An aspartate near the end of a helix gives this site its clearest handle: a fixed negative charge, among mostly nonpolar and aromatic neighbours, that a binder can answer with a positive one. The target is a (2Fe-2S)-binding protein from a Bacteroidota bacterium, and the binder is a 92-residue minibinder.

Target sequence: MIDIKINIQNPDNTITTIEAPTDMGLSLMEILKGNDYDILATCGGMALCATCHVEVLKGFENLNEITDDEYAMLDTLPNITPTSRLSCQLKLIPEMDNITVKIWGDGVV
Starting binder sequence: NPSLNSKEAKIARDASRLLIRRGKRILREAKAGEISREEKEANLNLMIRVIEALEDYFKDLIRRVKEELKRGKSAEEIIRIIVEYLEKFLKQ

Modelled complex:
Amino acid sequence: MIDIKINIQNPDNTITTIEAPTDMGLSLMEILKGNDYDILATCGGMALCATCHVEVLKGFENLNEITDDEYAMLDTLPNITPTSRLSCQLKLIPEMDNITVKIWGDGVV
Amino acid sequence: NPSLNSKEAKIARDASRLLIRRGKRILREAKAGEISREEKEANLNLMIRVIEALEDYFKDLIRRVKEELKRGKSAEEIIRIIVEYLEKFLKQ
């Protein structure tokens, strides 16, 4: 299976489920942006993007390790949770099927 | 006592690394005179919220932090206590 489900908790606590391919080198940030979530595209995978902050509600144990660059960027956030990640650092892999996230970052014009 | 090898233990270890990094930055900026009292307090409150979300692992730390707050300790002093506790936690 090369497509996974991604569950997104909305502000009213309802869940929206989208599907995404895992074999195209896409990050979670790119998938969210492609599905009209208001995510700035300034990161390019360089961990420069505070606006790509998500809280991982389910599936955090299946994610890649947090790198020093990601820790440094998370350190700049005014609000974090124990499972906060930068979605630009989460390259989609099959093990992430049914990952559930809450979007904390928003777009900046 | 939760297992250190459980998925909850992984969250506690990752959160500890995150809070240690933040706390050390705040302490460096405080020494350099580069951070306001309000910013130190906001960061302390953030750190407390994170450890409270992981009560199963940090019950003793939470109790100590609340005691030091009642004693009127500064945000900087309490951040130092949190960092030192979490560094020891990671060595277990």

Nothing here has been tested at the bench; the structures and every effect on binding come from a model's predictions.

The aspartate is target D75. Around it lie target Y71 and L74 on the same helix, F60 on another, and a loop running from L77 to T83. The binder meets them with two helices. On helix 1, R22 and R25 form salt bridges with D75, L18 covers Y71, L74 and I80, and I11 reaches F60, P82 and T83. On helix 2, L46 and V50 sit against the loop. Each mutant below starts from the baseline, the best design so far, and replaces it only if predicted to bind better.

Problem: Which direction does predicted binding move with R22N on helix 1 and R49Q on helix 2?

Solution: Downward, by a large margin in the model, so the baseline stands. R22 hydrogen-bonds to the backbone of target L74, D75 and L77 and pairs with the charge of D75, while R49 hydrogen-bonds to target N79. The model finds no reliable placement for the mutant. A likely factor is that asparagine is shorter than arginine and uncharged, though the two mutations are not separated.

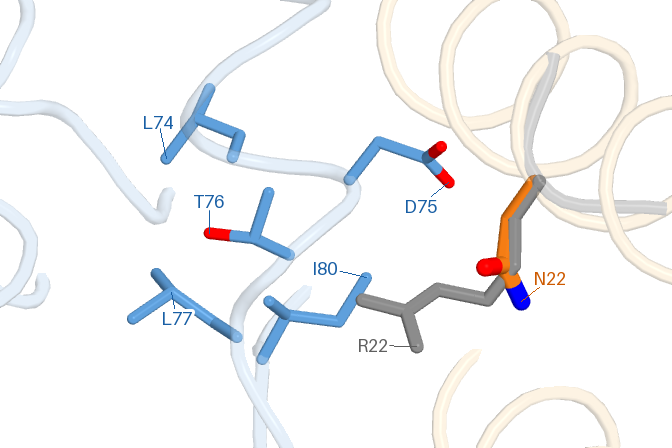
Gray shows the old side chain, orange the new and blue the target: R22N near L74, D75, T76, L77 and I80, laid onto the earlier pose. In every panel, a dashed line is a polar contact in that particular model; some don't hold up in repeat predictions, and the text doesn't count them.

Problem: Are A15V and R17E, both on helix 1, favourable or unfavourable for predicted binding?

Solution: Unfavourable, and strongly so by prediction; neither is kept. In the baseline A15 rests on target P82 and R17 lies against target Y71. With both changed, the modelled interface is no longer dependable. Valine's extra bulk beside P82 may contribute, but the pair cannot be split.

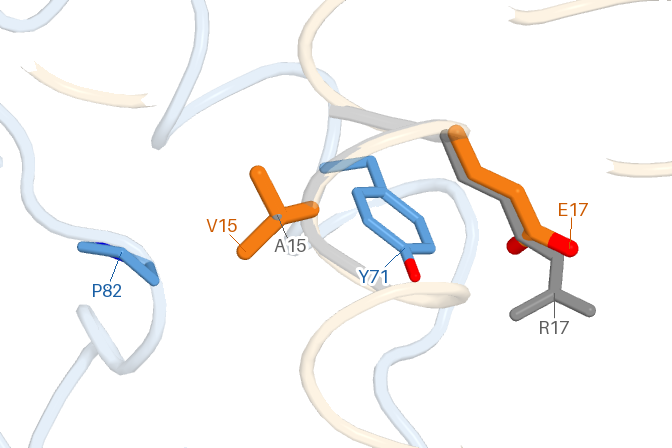
A15V and R17E near target Y71 and P82, laid onto the earlier pose.

Problem: Following V50T and A53L on helix 2, how does the mutant compare with the baseline in predicted binding?

Solution: It is expected to bind far worse, and the baseline is unchanged. V50 touches target I80 and P82, and A53 also meets P82. The mutant has no trustworthy modelled contacts to set against these. Threonine is about valine's size but more polar, which may suit this nonpolar patch less well; the larger leucine at 53 could matter too.

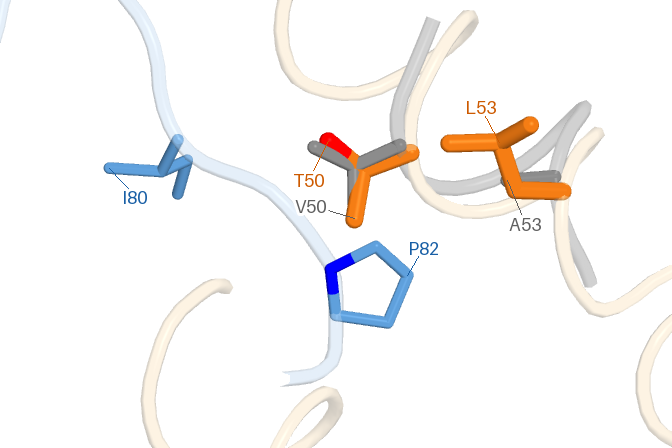
V50T and A53L near target I80 and P82.

Problem: Which direction does predicted binding move with R21E on helix 1 together with R49E and A53P on helix 2?

Solution: Downward, and steeply, in the model's estimate; all three are dropped. R21 lies along target Y71 and A72, R49 hydrogen-bonds to N79, and A53 meets P82. None of these contacts can be confirmed in the mutant. One plausible cause is the new negative charge at 21, on a side of the target that carries the acids D68 and D75. Three changes at once leave the blame shared.

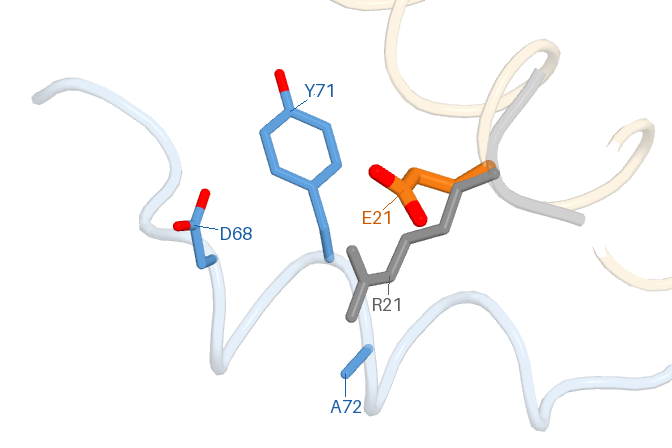
R21E near target D68, Y71 and A72.

Problem: Are V50W, on helix 2, and L54I, in the loop after it, favourable or unfavourable for predicted binding?

Solution: Unfavourable, with a large predicted loss, so V50 and L54 remain. V50 sits against target I80 and P82, and L54 against P82. The model cannot settle how the mutant docks. Tryptophan is nonpolar enough for the patch but much larger than valine, so crowding is a reasonable suspicion. L54I is a gentler change, yet it is not tested alone.

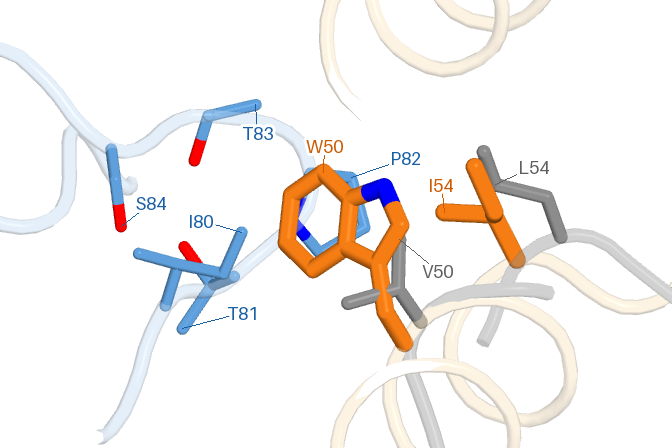
V50W and L54I near target I80, T81, P82, T83 and S84, laid onto the earlier pose.

Problem: Following A15Y and R17Y on helix 1, how does the mutant compare with the baseline in predicted binding?

Solution: It is predicted to bind much worse, and the baseline holds. A15 is a small residue resting on target P82, while R17 lies on Y71. The new arrangement is too uncertain to read contacts from. Tyrosine is far bulkier than alanine, which may be too much beside P82. What R17Y adds to the loss is unclear.

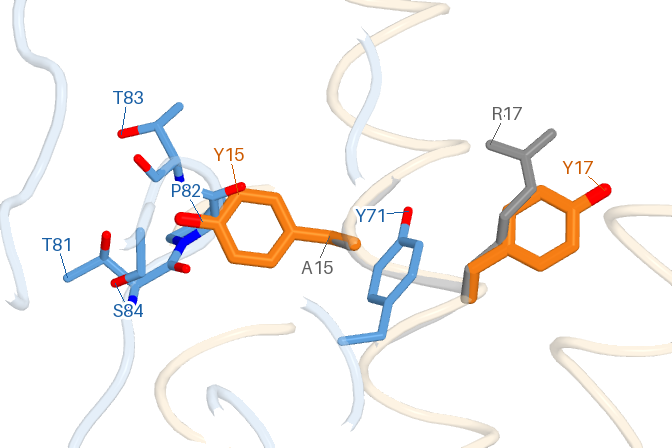
A15Y and R17Y near target Y71, T81, P82, T83 and S84, laid onto the earlier pose.

Problem: Which direction does predicted binding move with R25K on helix 1 and L46K on helix 2?

Solution: Downward, again by a large predicted margin; neither mutation is carried forward. R25 forms a salt bridge with target D75 and hydrogen-bonds to its backbone, and L46 covers N79 and I80. The mutant's interface is not modelled with confidence. R25K keeps its positive charge, whereas L46K puts a charge where a nonpolar side chain was, perhaps the costlier change. The test cannot prove that.

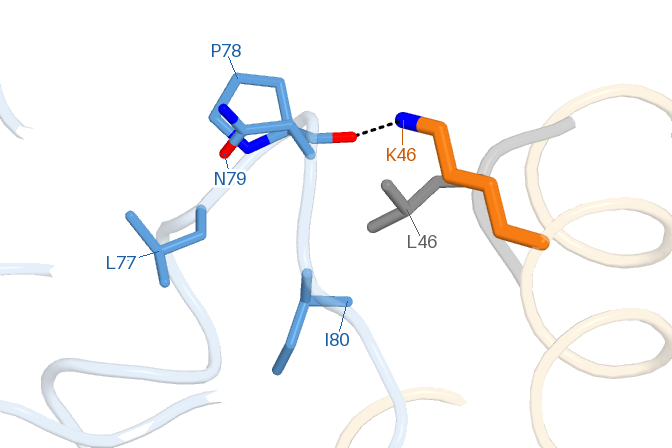
L46K near target L77, P78, N79 and I80.

Problem: Are I11M and L18V on helix 1, with R49E on helix 2, favourable or unfavourable for predicted binding?

Solution: Unfavourable, and heavily so in the prediction, so the baseline keeps all three original residues. I11 contacts target F60, P82 and T83; L18 spans Y71, L74 and I80; R49 hydrogen-bonds to N79. The model gives no firm picture of what replaces them. Valine is smaller than leucine and may fill the space at 18 less fully, but any of the three could be responsible.

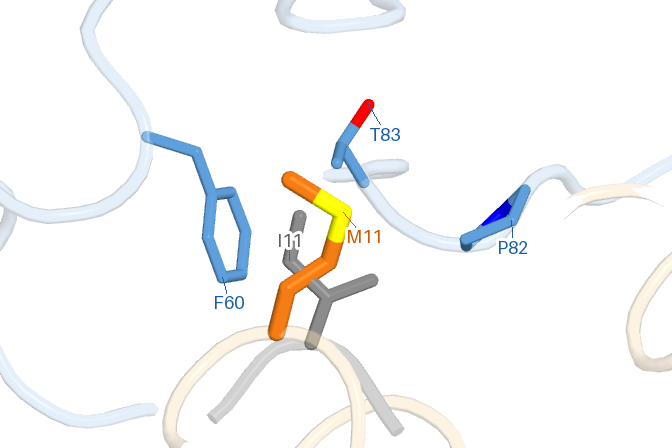
I11M near target F60, P82 and T83.

Problem: Following R17M and R21H on helix 1, how does the mutant compare with the baseline in predicted binding?

Solution: It is predicted to bind better, so M17 and H21 both enter the baseline. M17 keeps the contact with target Y71 that R17 had. H21 also stays on Y71 but gives up A72. Contact counts therefore do not explain the gain. An aromatic histidine beside an aromatic tyrosine is one possible reason, with the share of each mutation unknown.

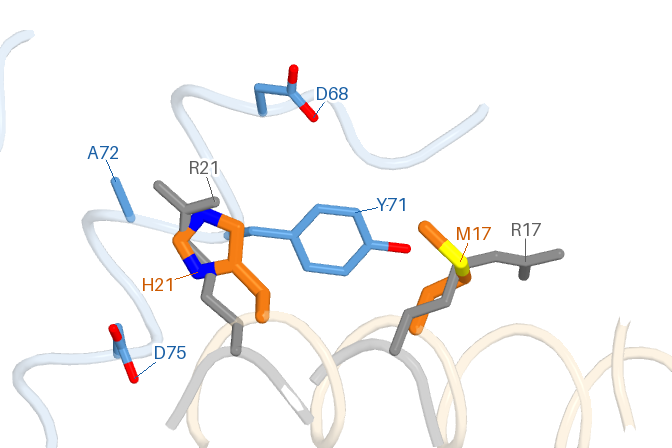
R17M and R21H near target D68, Y71, A72 and D75.

Problem: Which direction does predicted binding move with I11L and D14A on helix 1?

Solution: Nowhere clear; the prediction stays about flat, and the baseline keeps I11 and D14. Here I11 touches target F60 and T83; L11 keeps F60 but exchanges T83 for P82. D14 sits on F60 with its negative charge near that of target E65, and A14 removes the clash of charges while still touching F60. Nearby, L18 gains P82 as A15 loses it. These small trades may simply cancel.

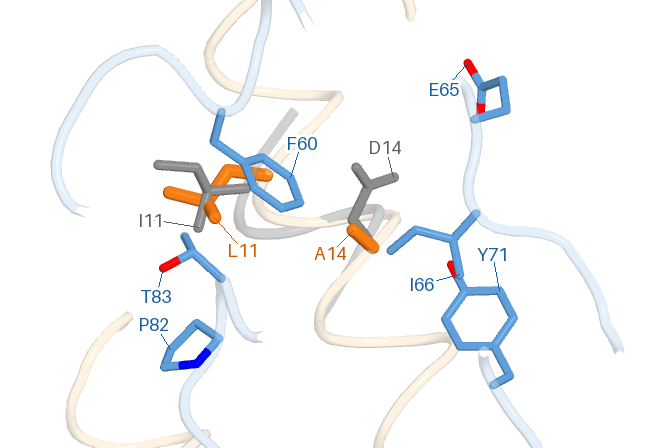
I11L and D14A near target F60, E65, I66, Y71, P82 and T83.

Problem: Are L18F on helix 1 and L46F on helix 2 favourable or unfavourable for predicted binding?

Solution: Unfavourable, by a large modelled margin; both leucines stay. L18 rests on target Y71, L74 and I80, and L46 on N79 and I80. No believable pose emerges for the mutant. Phenylalanine is nonpolar like leucine, so polarity is not the issue. Its larger, rigid ring may fit poorly at one or both positions.

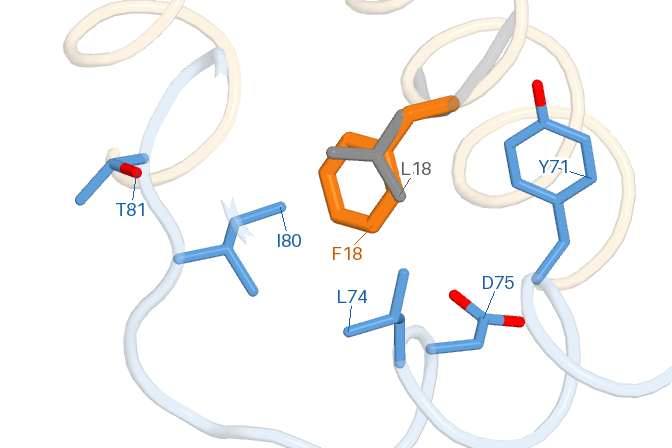
L18F near target Y71, L74, D75, I80 and T81, laid onto the earlier pose.

Problem: Following L18I and R22Y on helix 1, how does the mutant compare with the baseline in predicted binding?

Solution: It is expected to bind far worse, leaving the baseline as it was. L18 covers target Y71, L74 and I80, while R22 hydrogen-bonds to the backbone of L74, D75 and L77 and lies against D75. The mutant's contacts cannot be modelled securely. Tyrosine lacks arginine's positive charge, a probable handicap beside D75. Isoleucine differs from leucine only in shape, and its effect is not isolated.

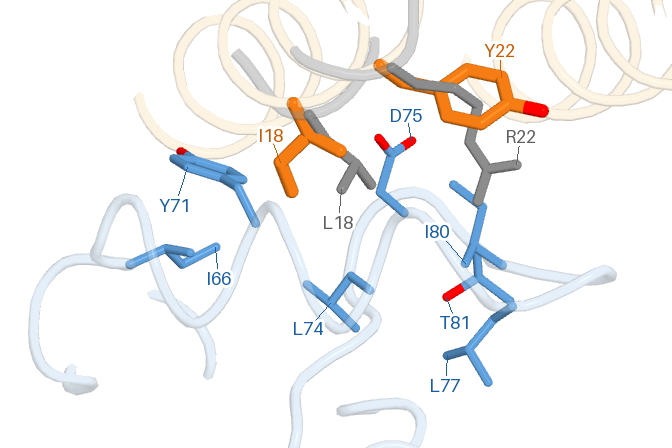
L18I and R22Y near target I66, Y71, L74, D75, L77, I80 and T81, laid onto the earlier pose.

Problem: Which direction does predicted binding move with R22K on helix 1, L46E on helix 2 and L54K in the following loop?

Solution: Downward, and far, according to the model; none of the three is adopted. R22 holds the backbone of target L74, D75 and L77, L46 covers N79 and I80, and L54 meets P82. Those contacts give way to an unresolved interface. Two nonpolar residues become charged, which probably suits the loop badly. R22K keeps the charge, so its own cost is uncertain.

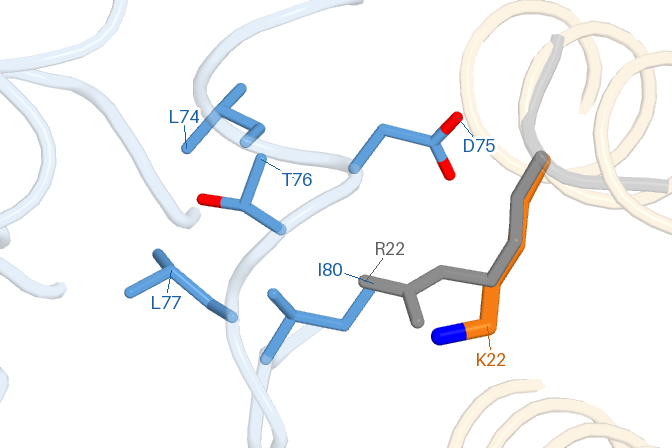
R22K near target L74, D75, T76, L77 and I80, laid onto the earlier pose.

Problem: Are D14H and M17R on helix 1 favourable or unfavourable for predicted binding?

Solution: Favourable, by a plain predicted step, so H14 and R17 join H21 in the baseline. D14 touches target F60 with its charge near E65. H14 keeps F60, adds I66 and T83, and hydrogen-bonds to the backbone of S84. R17 stays on Y71, as M17 did, and K10 gains a hydrogen bond to the backbone of E61. Losing the like charge while gaining contacts may explain the improvement, though M17R comes along with it.

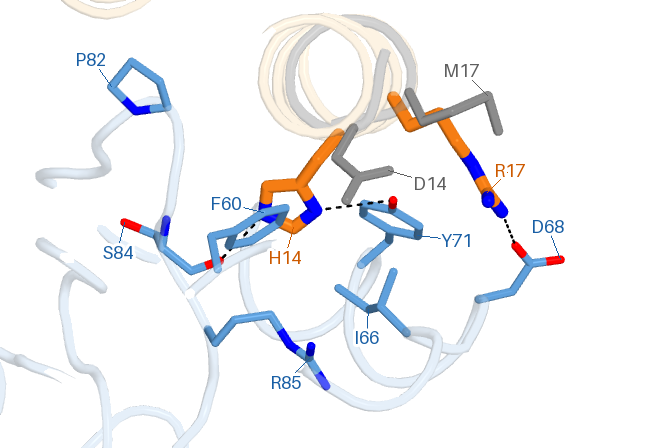
D14H and M17R near target F60, I66, D68, Y71, P82, S84 and R85.

Problem: Following R22A on helix 1 and L46R on helix 2, how does the mutant compare with the baseline in predicted binding?

Solution: It is predicted to bind far worse, and R22 and L46 are retained. A22 still touches target D75 but loses the hydrogen bonds to the backbone of L74, D75 and L77. R46 leaves N79 and I80 for L77 and P78, and hydrogen-bonds to the backbone of D75 and L77. R49 switches its hydrogen bond from N79 to the backbone of P78, and H14 loses T83. The new polar contacts seemingly do not repay the old ones.

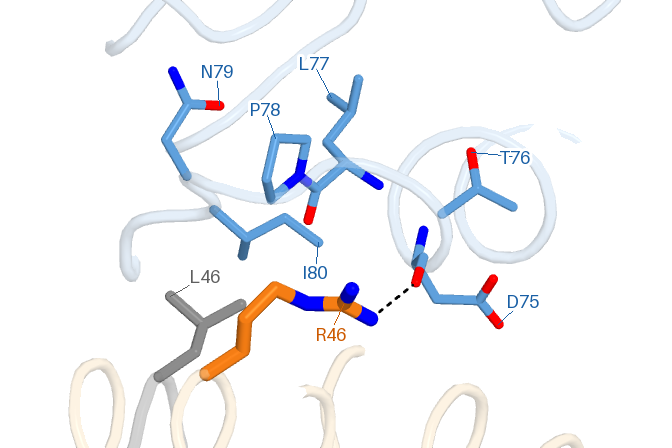
L46R near target D75, T76, L77, P78, N79 and I80.

Problem: Which direction does predicted binding move with I11L and R17I on helix 1?

Solution: Downward, by a large predicted amount, so I11 and R17 stay. L11 keeps target F60 and P82 but loses T83, and I17 still touches Y71. Elsewhere K10 loses E61 and H14 loses T83. These modest losses do not account for so big a drop. I11L looks neutral beside D14A earlier, but that is a different baseline, so R17I cannot be singled out.

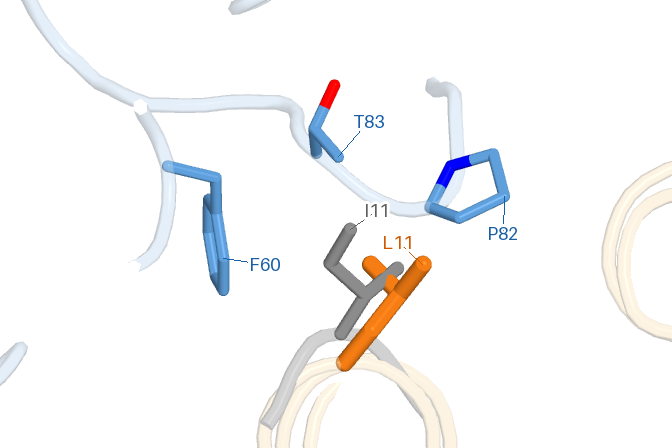
I11L near target F60, P82 and T83.

Problem: Are L4P, in the loop before helix 1, and R17M and H21Y, on helix 1, favourable or unfavourable for predicted binding?

Solution: Favourable, with a plain predicted gain; P4, M17 and Y21 enter the baseline beside H14. Position 4 has no lasting target contact before or after. M17 keeps Y71, as R17 did. H21 touches only Y71, whereas Y21 holds Y71, adds D68 and hydrogen-bonds to it. Tyrosine, both aromatic and polar, may suit this pair of neighbours, but the gain belongs to the three mutations together.

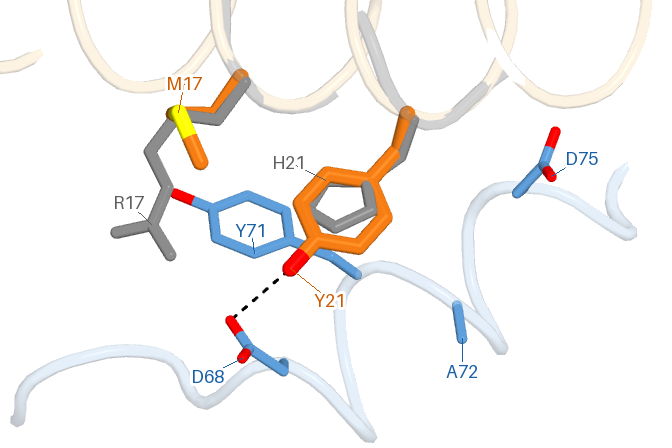
R17M and H21Y near target D68, Y71, A72 and D75.

Problem: Following M17R on helix 1 and V50R on helix 2, how does the mutant compare with the baseline in predicted binding?

Solution: It is predicted to bind far worse, so M17 and V50 stay. M17 lies on target Y71 and V50 on I80 and P82, but the mutant's own contacts are not modelled reliably. Arginine at 17 belongs to an earlier successful baseline, so the charge placed at 50, against a nonpolar patch, is the likelier problem. That remains an inference.

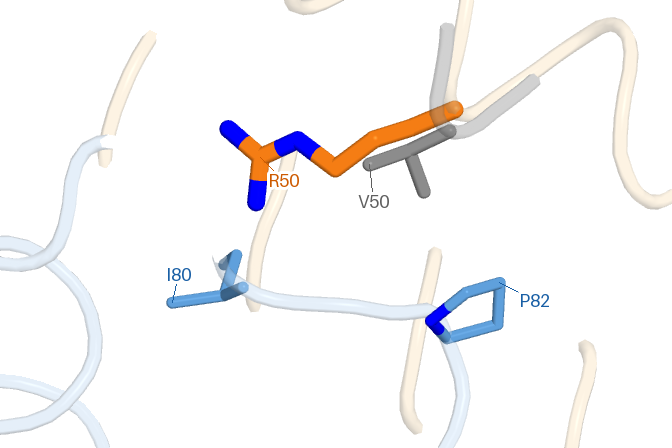
V50R near target I80 and P82.

The best design overall is therefore the baseline carrying L4P, D14H, R17M and R21Y relative to the start. It is predicted to bind far better than the starting design, with a confidently modelled interface.

Final binder sequence: NPSPNSKEAKIARHASMLLIYRGKRILREAKAGEISREEKEANLNLMIRVIEALEDYFKDLIRRVKEELKRGKSAEEIIRIIVEYLEKFLKQ

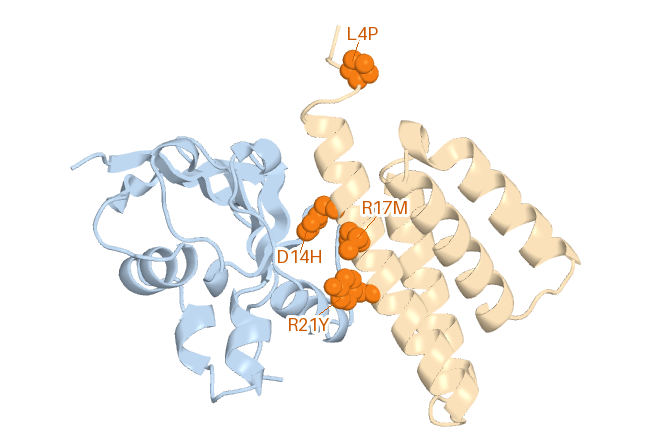
The whole final complex, with the target pale blue, the binder pale orange and the side chains that differ from the start as orange spheres.

What does this target want from a binder? The predictions favor arginine at 22 and 25, facing D75. At 22, asparagine, tyrosine, lysine and alanine all appear in losing mutants, so positive charge alone may not be enough. They favor leucine at 18 and 46 and valine at 50, against L74, I80 and the loop; larger, charged or otherwise altered replacements there all accompany large losses. Small alanines at 15 and 53 and leucine at 54 suit P82, and R49 is best left alone. At 14, histidine looks better than an acid near E65. At 21, an aromatic side chain beside Y71 looks promising, tyrosine most of all since it also reaches D68, while glutamate is best avoided. Position 17 is less settled: methionine and arginine both occur in improved designs, and glutamate, tyrosine and isoleucine only in poor ones. Isoleucine is the safe choice at 11. Because every mutant combines mutations, these are preferences to test one at a time, not proven rules.